Client: The target is a WbqC-like protein from Gammaproteobacteria: MKKPQKIAMHQAQYLPWPPFFRKMALADTFVLMDCVQFQKNGLQNRNQINSNNGPLWLTLPVNAKLDEQIKDKVIADKRWKKKHLQSIQSSYGKSTFFHEYFDEIQNIIESANDTLFDINLRFIQFFRKVLSIDNELMLLSDLSITSSKSQLVLDTCIALNASEYLSGEGAKSYLDLEAFEANQIAIQYVGNNTPAYKQMHPAMKHLSLLDWLFQEELDVIKDYIHDPKYN

The starting minibinder is: LSLAGRKHMTKAEMVELSRALDPVDVLMFYYKNGLYDVFKRIYDELADMHDAGEPMSPQDRELYHQLVSVQYVVDDRY

A model of the two together, with the target as the first chain:
């Protein structure tokens, strides 16, 4: 009889949205994918916050070099640090919970080195601490997995002795369900809807966790993050 | 919409697709019909225009917001 072991995995993202952390929190082990190809105009180097004029992109300026892994991607200059801090201050400086988080956000941004992965990992670890996510966090590069796509996910699950894989809905397009079944690994899809909160606009439900943290009691956010029944 | 070996869609057709289907189903449509490269090319073009502050037509603005939602599904692919 195989012990229950839930894993989830995802590429490192910049200032991820709440569903990213909910999937992480529901797993026993979360695998952060550092050794996979960087993809332009996704959430690896950018995310949205609110502003007076609707959603605003915070974009880390990455170099134009093609075919690099996320862990090797370099940030092109340091001007983003001031720009992002000014944008966050402008958007949230009068929010109820601004002072709970802004000093540490500023500290992370100012101390970040010039790699994309460093800033993403520092924020992910900060948000894990804020949200009380204390499960195991691993790097994919530590597992010596060389496969890709569905086989990469399956091999990771096998290496970790998983009984269950917690998947985003975007994986429906490529996961080899028969291969997972053959290895006695169940797939559970985790929904990607954030609950409505004060000042949430329906067209802005894809915003960074920052938007929710600045405007909502942390216990309400934690209830969503840790509730396996939410969906 | 012609299917006679053609692998493209107009922006108007892409807008109508996103009005008709949830983003997950839109993504599946692009994959199943060999149109993912068309989606990615148009999304990258619109995202670059938006980031640069270039003028965008009402159609481009609507399509951009629709394709951002599809890109979020792509970015939730694990």
């Amino acid at each position: 009889m195989k012990k229950p072991q839930k894993i989830a995995m995802h590429q490192a993202q910049y200032l991820p949205w709440p569903p990213f952390f909910r999937k992480m929190a529901l797993a026993d082990t979360f695998v952060l994918m550092d050794c996979v190809q960087f993809q332009k105009n996704g959430l690896q180097n950018r995310n949205q916050i609110n502003s007076n004029n609707g959603p605003l992109w915070l974009t880390l300026p990455v170099n134009a070099k093609l075919d690099e892994q996320i862990k090797d991607k370099v940030i092109a200059d340091k001007r983003w640090k001031k720009k992002h801090l000014q944008s966050i201050q402008s958007s949230y400086g009068k929010s109820t919970f601004f002072h709970e988080y802004f000093d540490e956000i500023q500290n992370i941004i100012e101390s970040a080195n010039d790699t994309l992965f460093d800033i993403n990992l520092r924020f992910i670890q900060f948000f894990r601490k804020v949200l009380s996510i204390d499960n195991e966090l691993m790097l994919l590069s530590d597992l010596s997995i060389t496969s890709s796509k569905s086989q990469l996910v399956l091999d990771t699950c096998i290496a970790l002795n998983a009984s269950e894989y917690l998947s985003g809905e975007g994986a429906k397009s490529y996961l080899d369900l028969e291969a997972f079944e053959a290895n006695q690994i169940a797939i559970q899809y985790v929904g990607n809807n954030t609950p409505a909160y004060k000042q949430m606009h329906p067209a802005m439900k894809h915003l960074s966790l920052l938007d929710w943290l600045f405007q909502e009691e942390l216990d309400v956010i934690k209830d969503y993050i840790h509730d396996p029944k939410y969906n | 919409l012609s299917l006679a070996g053609r692998k493209h869609m107009t922006k108007a057709e892409m807008v109508e697709l996103s009005r008709a289907l949830d983003p997950v189903d839109v993504l599946m449509f692009y994959y199943k019909n060999g149109l993912y490269d068309v989606f990615k090319r148009i999304y990258d073009e619109l995202a670059d225009m938006h980031d640069a502050g270039e003028p965008m037509s009402p159609q481009d603005r609507e399509l951009y917001h629709q394709l951002v939602s599809v890109q979020y599904v792509v970015d939730d692919r694990y």

Consultant: Every structure and binding outcome here comes from computation rather than measurement.

Client: In what direction, if any, would D75V+R77S move binding to the target?

Consultant: Downward, by prediction. Binder D75, in helix 4, hydrogen bonds through its side chain to the backbone of target L43. Valine still rests against L43 but cannot make that bond. In the binder's tail loop, serine at 77 gives up arginine's hydrogen bond to target Q39. The lost aspartate bond may matter, but the two swaps aren't separated here. The starting design remains the current lead.

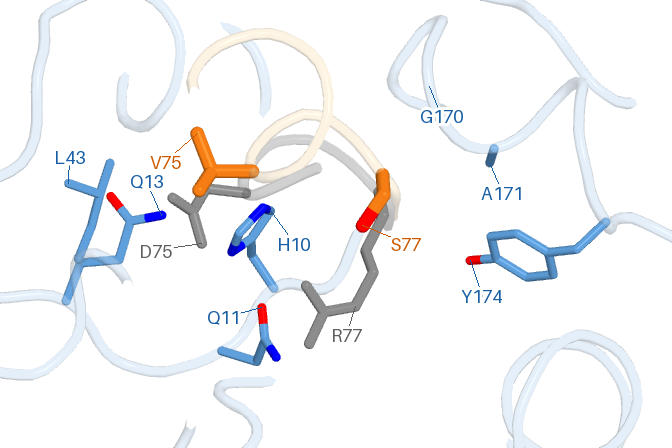
D75V+R77S near target H10, L43, G170 and Y174, with old side chains gray, new ones orange and target residues blue. Throughout, dashed lines are the polar contacts of just the one model drawn; only those that persist from model to model count as bonds in the text.

Client: Does Y72N+D75H weaken binding?

Consultant: Yes, it is predicted to, so neither swap is kept. Binder Y72, in helix 4, lies against target W17, L43 and H206 and hydrogen bonds to N47 and the H206 backbone. The smaller asparagine retains only the packing with H206. Histidine at 75 now touches W17 and H206 but loses the bond to the L43 backbone, so its ring apparently cannot make up for what is removed.

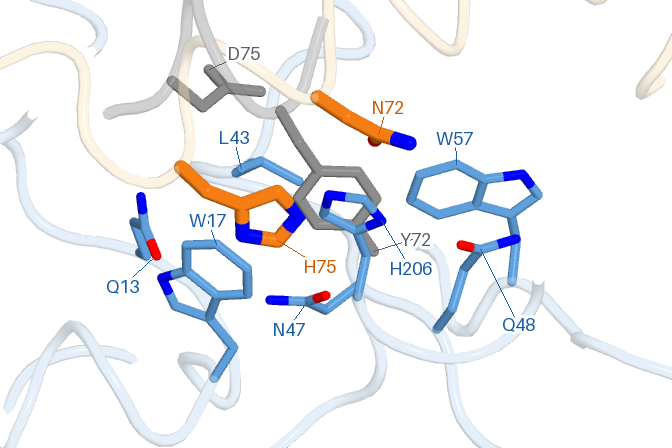
Y72N+D75H beside target W17, L43, N47 and H206.

Client: Choose one label for D75Y+Y78M: beneficial, detrimental, or neutral.

Consultant: Detrimental, as modelled. Y78 ends the binder and nestles among target M9, H10, Q11, M33 and V153. Methionine keeps side-chain contact only with H10 and M33, suggesting that a broad ring fills this partly hydrophobic site better. Tyrosine at 75 also forfeits the bond to the target's L43 backbone, so either swap could be responsible. The current lead stands.

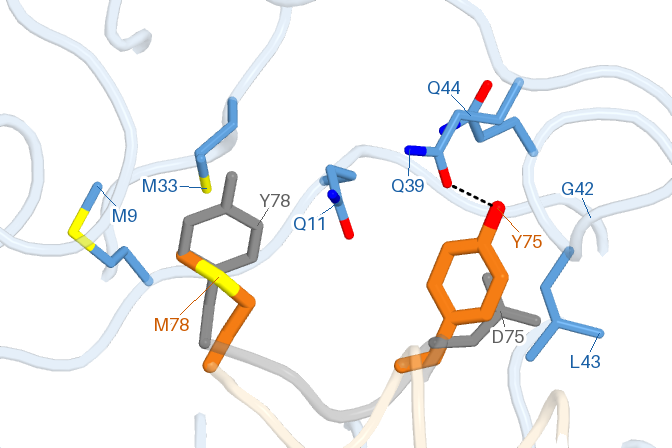
D75Y+Y78M among target M9, Q11, M33, G42 and L43.

Client: How would you describe the impact of V73R+D76Q on binding?

Consultant: Negligible, the prediction suggests. Binder position 73, in helix 4, only grazes the target as valine or arginine. In the tail, glutamine at 76 loses aspartate's salt bridge to target K23, but keeps the main-chain hydrogen bond with G170 and leans on N192. That bond needs no particular side chain, which may explain the tolerance. Neither swap carries forward.

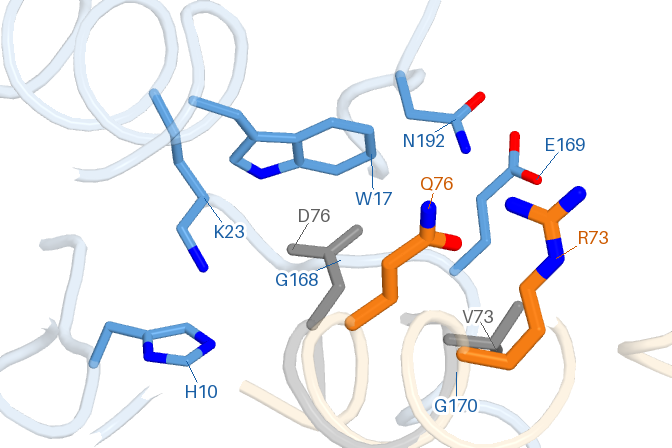
V73R+D76Q with target K23, G168, G170 and N192.

Client: Which way, if at all, would M28E move binding?

Consultant: Upward, by prediction, making this design the current lead. Binder M28, in helix 2, touches target S173, whereas glutamate has no lasting partner on the target. Elsewhere, binder D51 gains a hydrogen bond to target T59 and binder Y72 meets target W57, while binder D76 loses its salt bridge. Glutamate may suit an exposed position better, but its own contacts don't explain the gain.

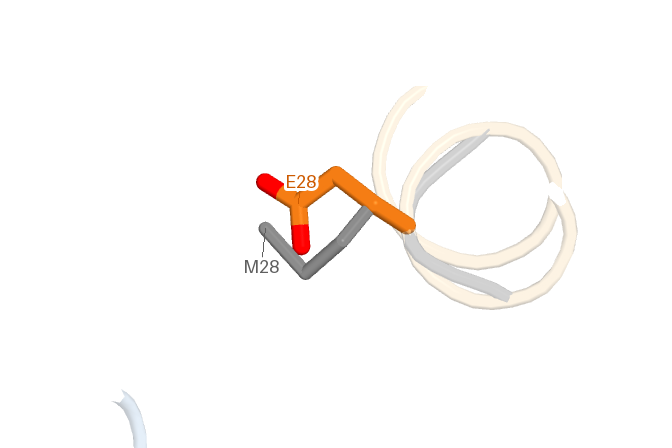
M28E, with the old binder laid onto the new pose and no target residue close enough to draw.

Client: Does Y64N+R77I weaken binding?

Consultant: No, predicted binding looks unaffected. Binder Y64, in helix 4, hydrogen bonds to target R46 and W57, and the shorter asparagine holds neither. Isoleucine at 77 keeps contact with target Y174 and adds G170. Either the tyrosine's bonds contribute little or other gains offset them. The current lead still carries only M28E.

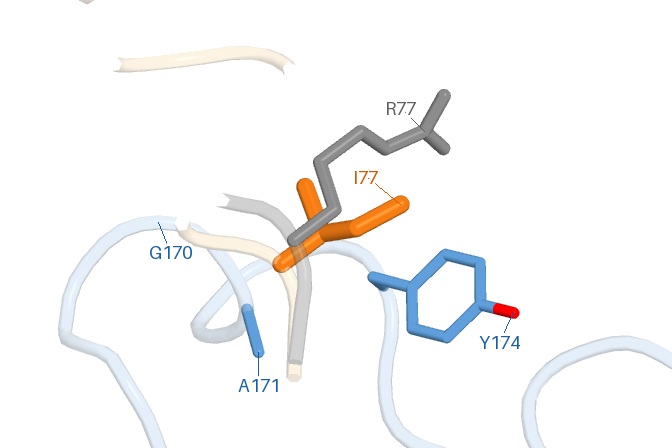
R77I next to target G170, A171 and Y174.

Client: Is D75F beneficial, detrimental, or neutral?

Consultant: Detrimental in the prediction, so it is dropped. This design isolates binder position 75. Phenylalanine preserves the main-chain bond to target H10 and the packing against G42 and L43, but not the side-chain bond to the L43 backbone. Valine, histidine and tyrosine lose that bond too, so I infer that this spot prefers a compact hydrogen-bond acceptor.

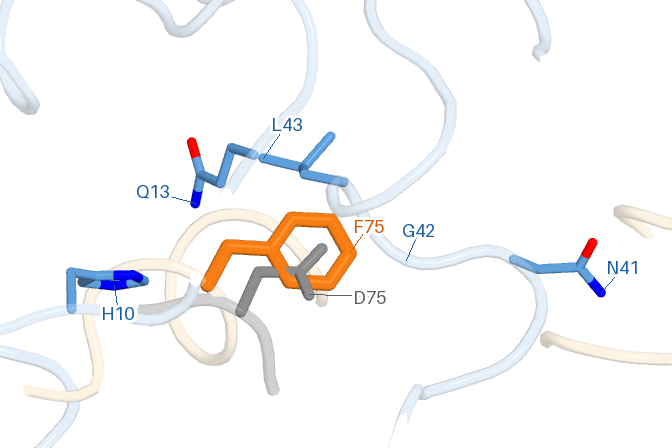
D75F alongside target H10, G42 and L43.

Client: What impact would R77A have on binding?

Consultant: Most likely negligible, as computed. In the current lead, binder R77 rests on target Y174. Alanine loses that packing but hydrogen bonds to Y174 through its backbone. The long, charged side chain seems dispensable, which also points toward D75V as the costly half of D75V+R77S. The current lead is unchanged.

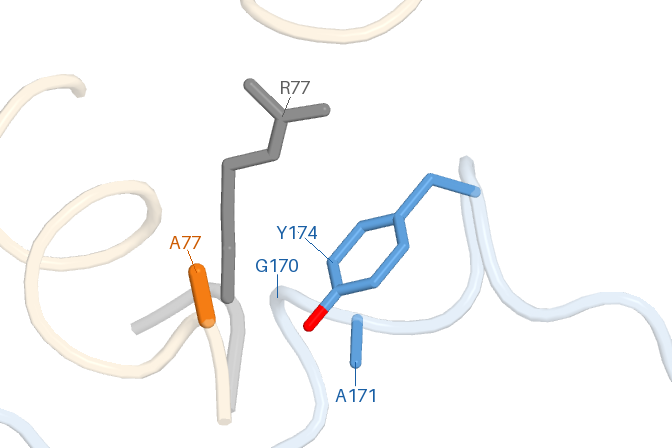
R77A near target G170, A171 and Y174.

Client: In what direction, if any, would Y72A shift binding?

Consultant: Downward, according to the model. Here binder Y72 spans target L43, W57 and H206 and hydrogen bonds to Q48. Alanine reaches only H206. With no second swap involved, the loss traces to the tyrosine, probably because its ring covers hydrophobic and aromatic surface while its hydroxyl finds a polar partner. Y72 stays.

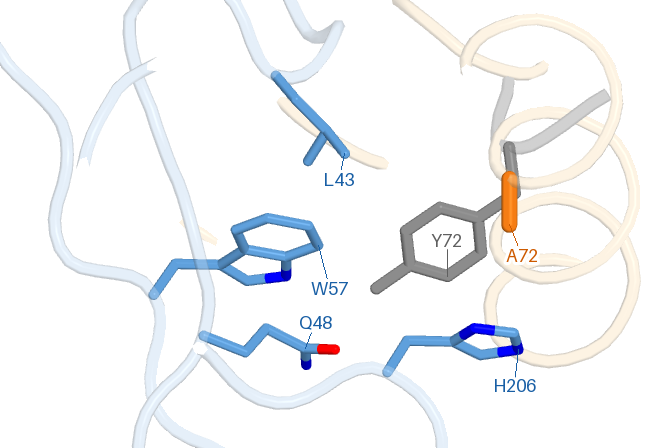
Y72A with target L43, Q48, W57 and H206.

Client: Does Y36F weaken binding?

Consultant: No, modelled binding is about the same. Binder Y36, in helix 3, only brushes target Q39, and phenylalanine makes no persistent contact. The hydroxyl appears to do little at this edge of the interface, and the swap isn't adopted.

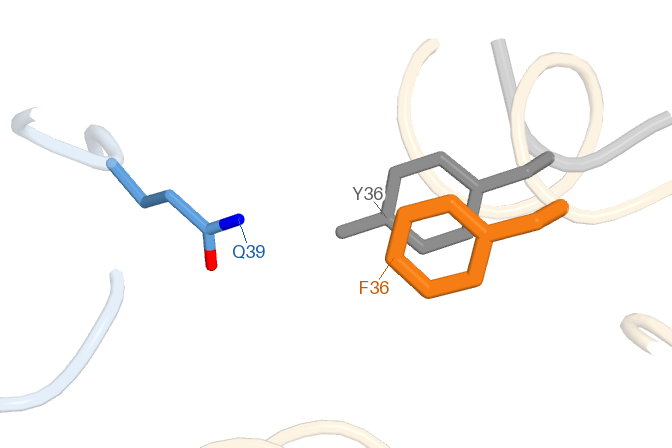
Y36F beside target Q39.

Client: Which label fits A20S+A47T: beneficial, detrimental, or neutral?

Consultant: Beneficial, by prediction, and both join M28E in the current lead. Binder position 20, in helix 1, has no stable target contact before or after. Position 47, in helix 3, sits against target N41 either way, and threonine's extra bulk and polarity may suit that neighbour. Binder Y72 also regains its contacts with target W17, N47 and the H206 backbone, although some hydrogen bonds elsewhere disappear. Neither swap can be credited alone.

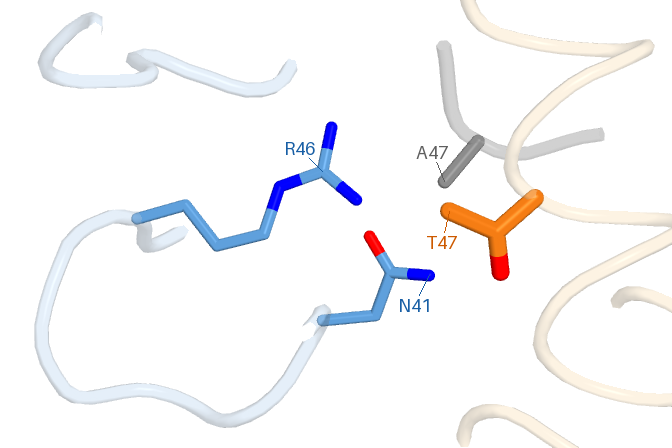
A47T near target N41 and R46.

Client: How would you describe the impact of D44N+R77L?

Consultant: Most likely negative, on the computed evidence. Binder position 44, in helix 3, loses its charge but still hydrogen bonds to target N41. Leucine at 77 engages more than arginine does, touching target G170 and Y174 and adding backbone hydrogen bonds. Those local contacts don't explain the decline. It may reflect binder Y72 losing target W17 and N47, or the missing charge. Both swaps are set aside.

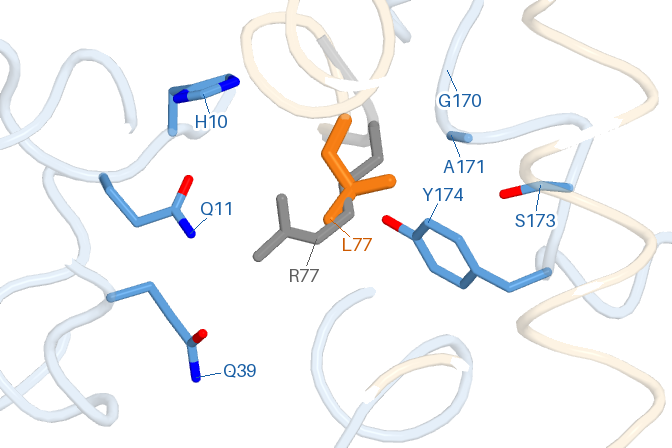
R77L among target H10, G170, A171 and Y174.

Client: Which way, if at all, would F29Y+E45A move binding?

Consultant: Upward, in the prediction, so both enter the current lead. Neither binder position 29, in helix 2, nor 45, in helix 3, holds a target contact before or after. Binder D75 picks up packing against target G42, but that hardly accounts for the result. Alanine favors helices and tyrosine adds a hydroxyl, so an indirect effect on the binder's fold is possible, though unproven.

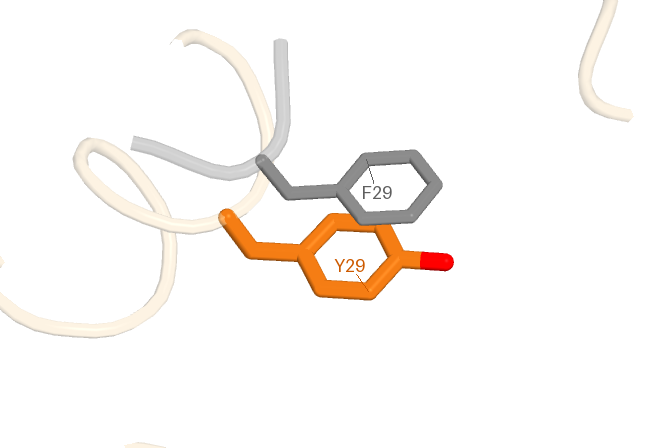
F29Y, with no target residue near enough to draw.

Client: Does D51M+V73T weaken binding?

Consultant: Yes, and the predicted drop is large. Binder D51, in helix 3, forms a salt bridge with target R46. Uncharged methionine merely skims target R46, W57 and T59. Binder position 73 stays peripheral as threonine, much as it does with arginine. The broken charge pair is therefore the likelier cause, although D51M isn't tested alone. The current lead holds.

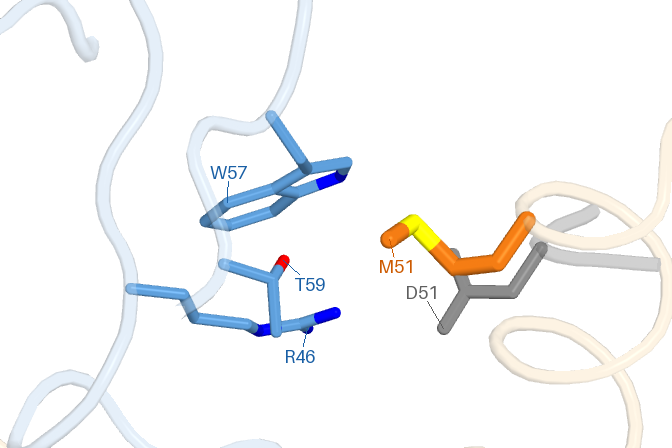
D51M beside target R46, W57 and T59.

Client: Choose a label for L27T: beneficial, detrimental, or neutral.

Consultant: Neutral, as modelled. Binder L27, in helix 2, makes only glancing contact with target G170, and the smaller, more polar threonine has no regular partner there. There seems to be little to lose, and the current lead keeps its leucine.

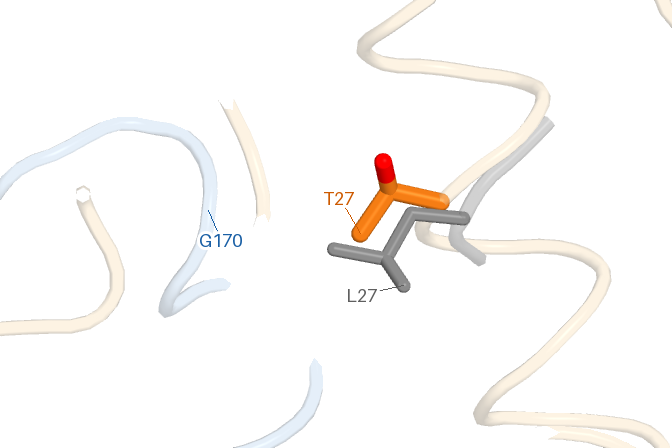
L27T near target G170.

Client: What impact would D48Y+Y78N have on binding?

Consultant: Negative, the prediction suggests, so neither is kept. Tyrosine at binder position 48, in helix 3, abandons the salt bridge with target K40. Asparagine at 78 hydrogen bonds to target Q11 and still touches M33, but no longer reaches the hydrophobic M9 and V153. Methionine at 78 loses those same neighbours, which fits a preference for the ring, though the missing salt bridge may contribute too.

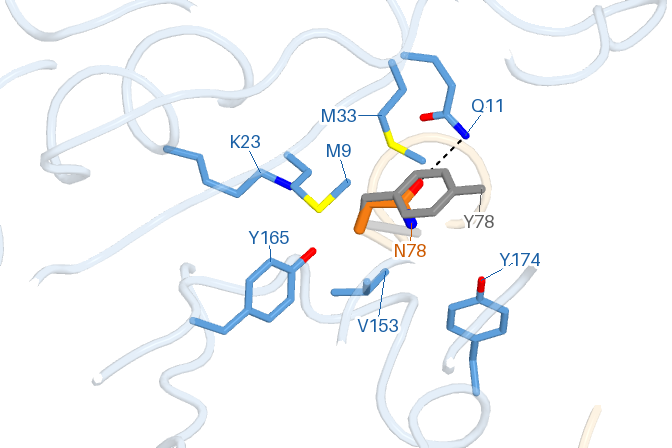
Y78N among target M9, Q11, K23, M33 and V153.

Client: Which design is best overall?

Consultant: The one carrying A20S+M28E+F29Y+E45A+A47T, which is predicted to bind far better than the start and has a confidently modelled interface. Its sequence is: LSLAGRKHMTKAEMVELSRSLDPVDVLEYYYKNGLYDVFKRIYDALTDMHDAGEPMSPQDRELYHQLVSVQYVVDDRY

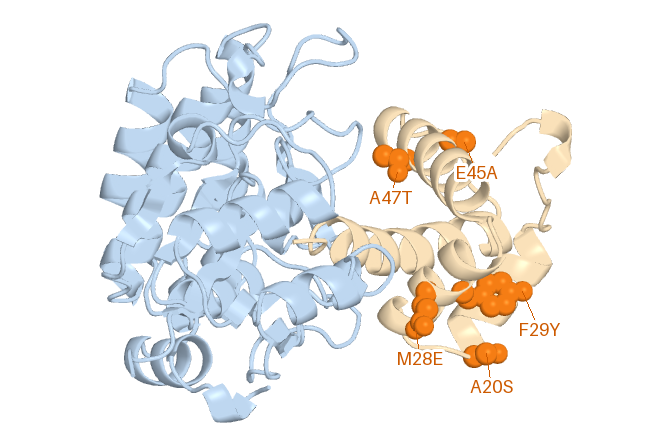
The whole final complex, with the target pale blue, the binder pale orange and side chains that differ from the start as orange spheres.

Client: What does this target want from a binder?

Consultant: The predictions favor an interface carried by helix 3, helix 4 and the tail. The clearest needs are tyrosine at binder 72, set among target W17, L43, W57 and H206, and aspartate at 75, bonding to the target's L43 backbone. An aromatic ring at binder 78 also appears to suit target M9, M33 and V153, though that evidence comes from paired swaps.

Along helix 3, they favor acidic side chains facing the target's basic ones: binder D51 with target R46, and binder D48 with target K40, again judging from paired swaps. Binder Y43, D44 and T47 surround target N41 with packing and hydrogen bonds. Tail positions 76 and 77 seem more forgiving, perhaps because they can bond through their backbone, and peripheral positions 27 and 36 tolerate the swaps tried.

The predictions argue against shrinking Y72 or Y78, putting hydrophobic or aromatic residues at 75, or removing the target-facing acids of helix 3. The predicted gains come from swaps at the rim or away from the target, so they favor preserving the central contacts and varying the positions around them.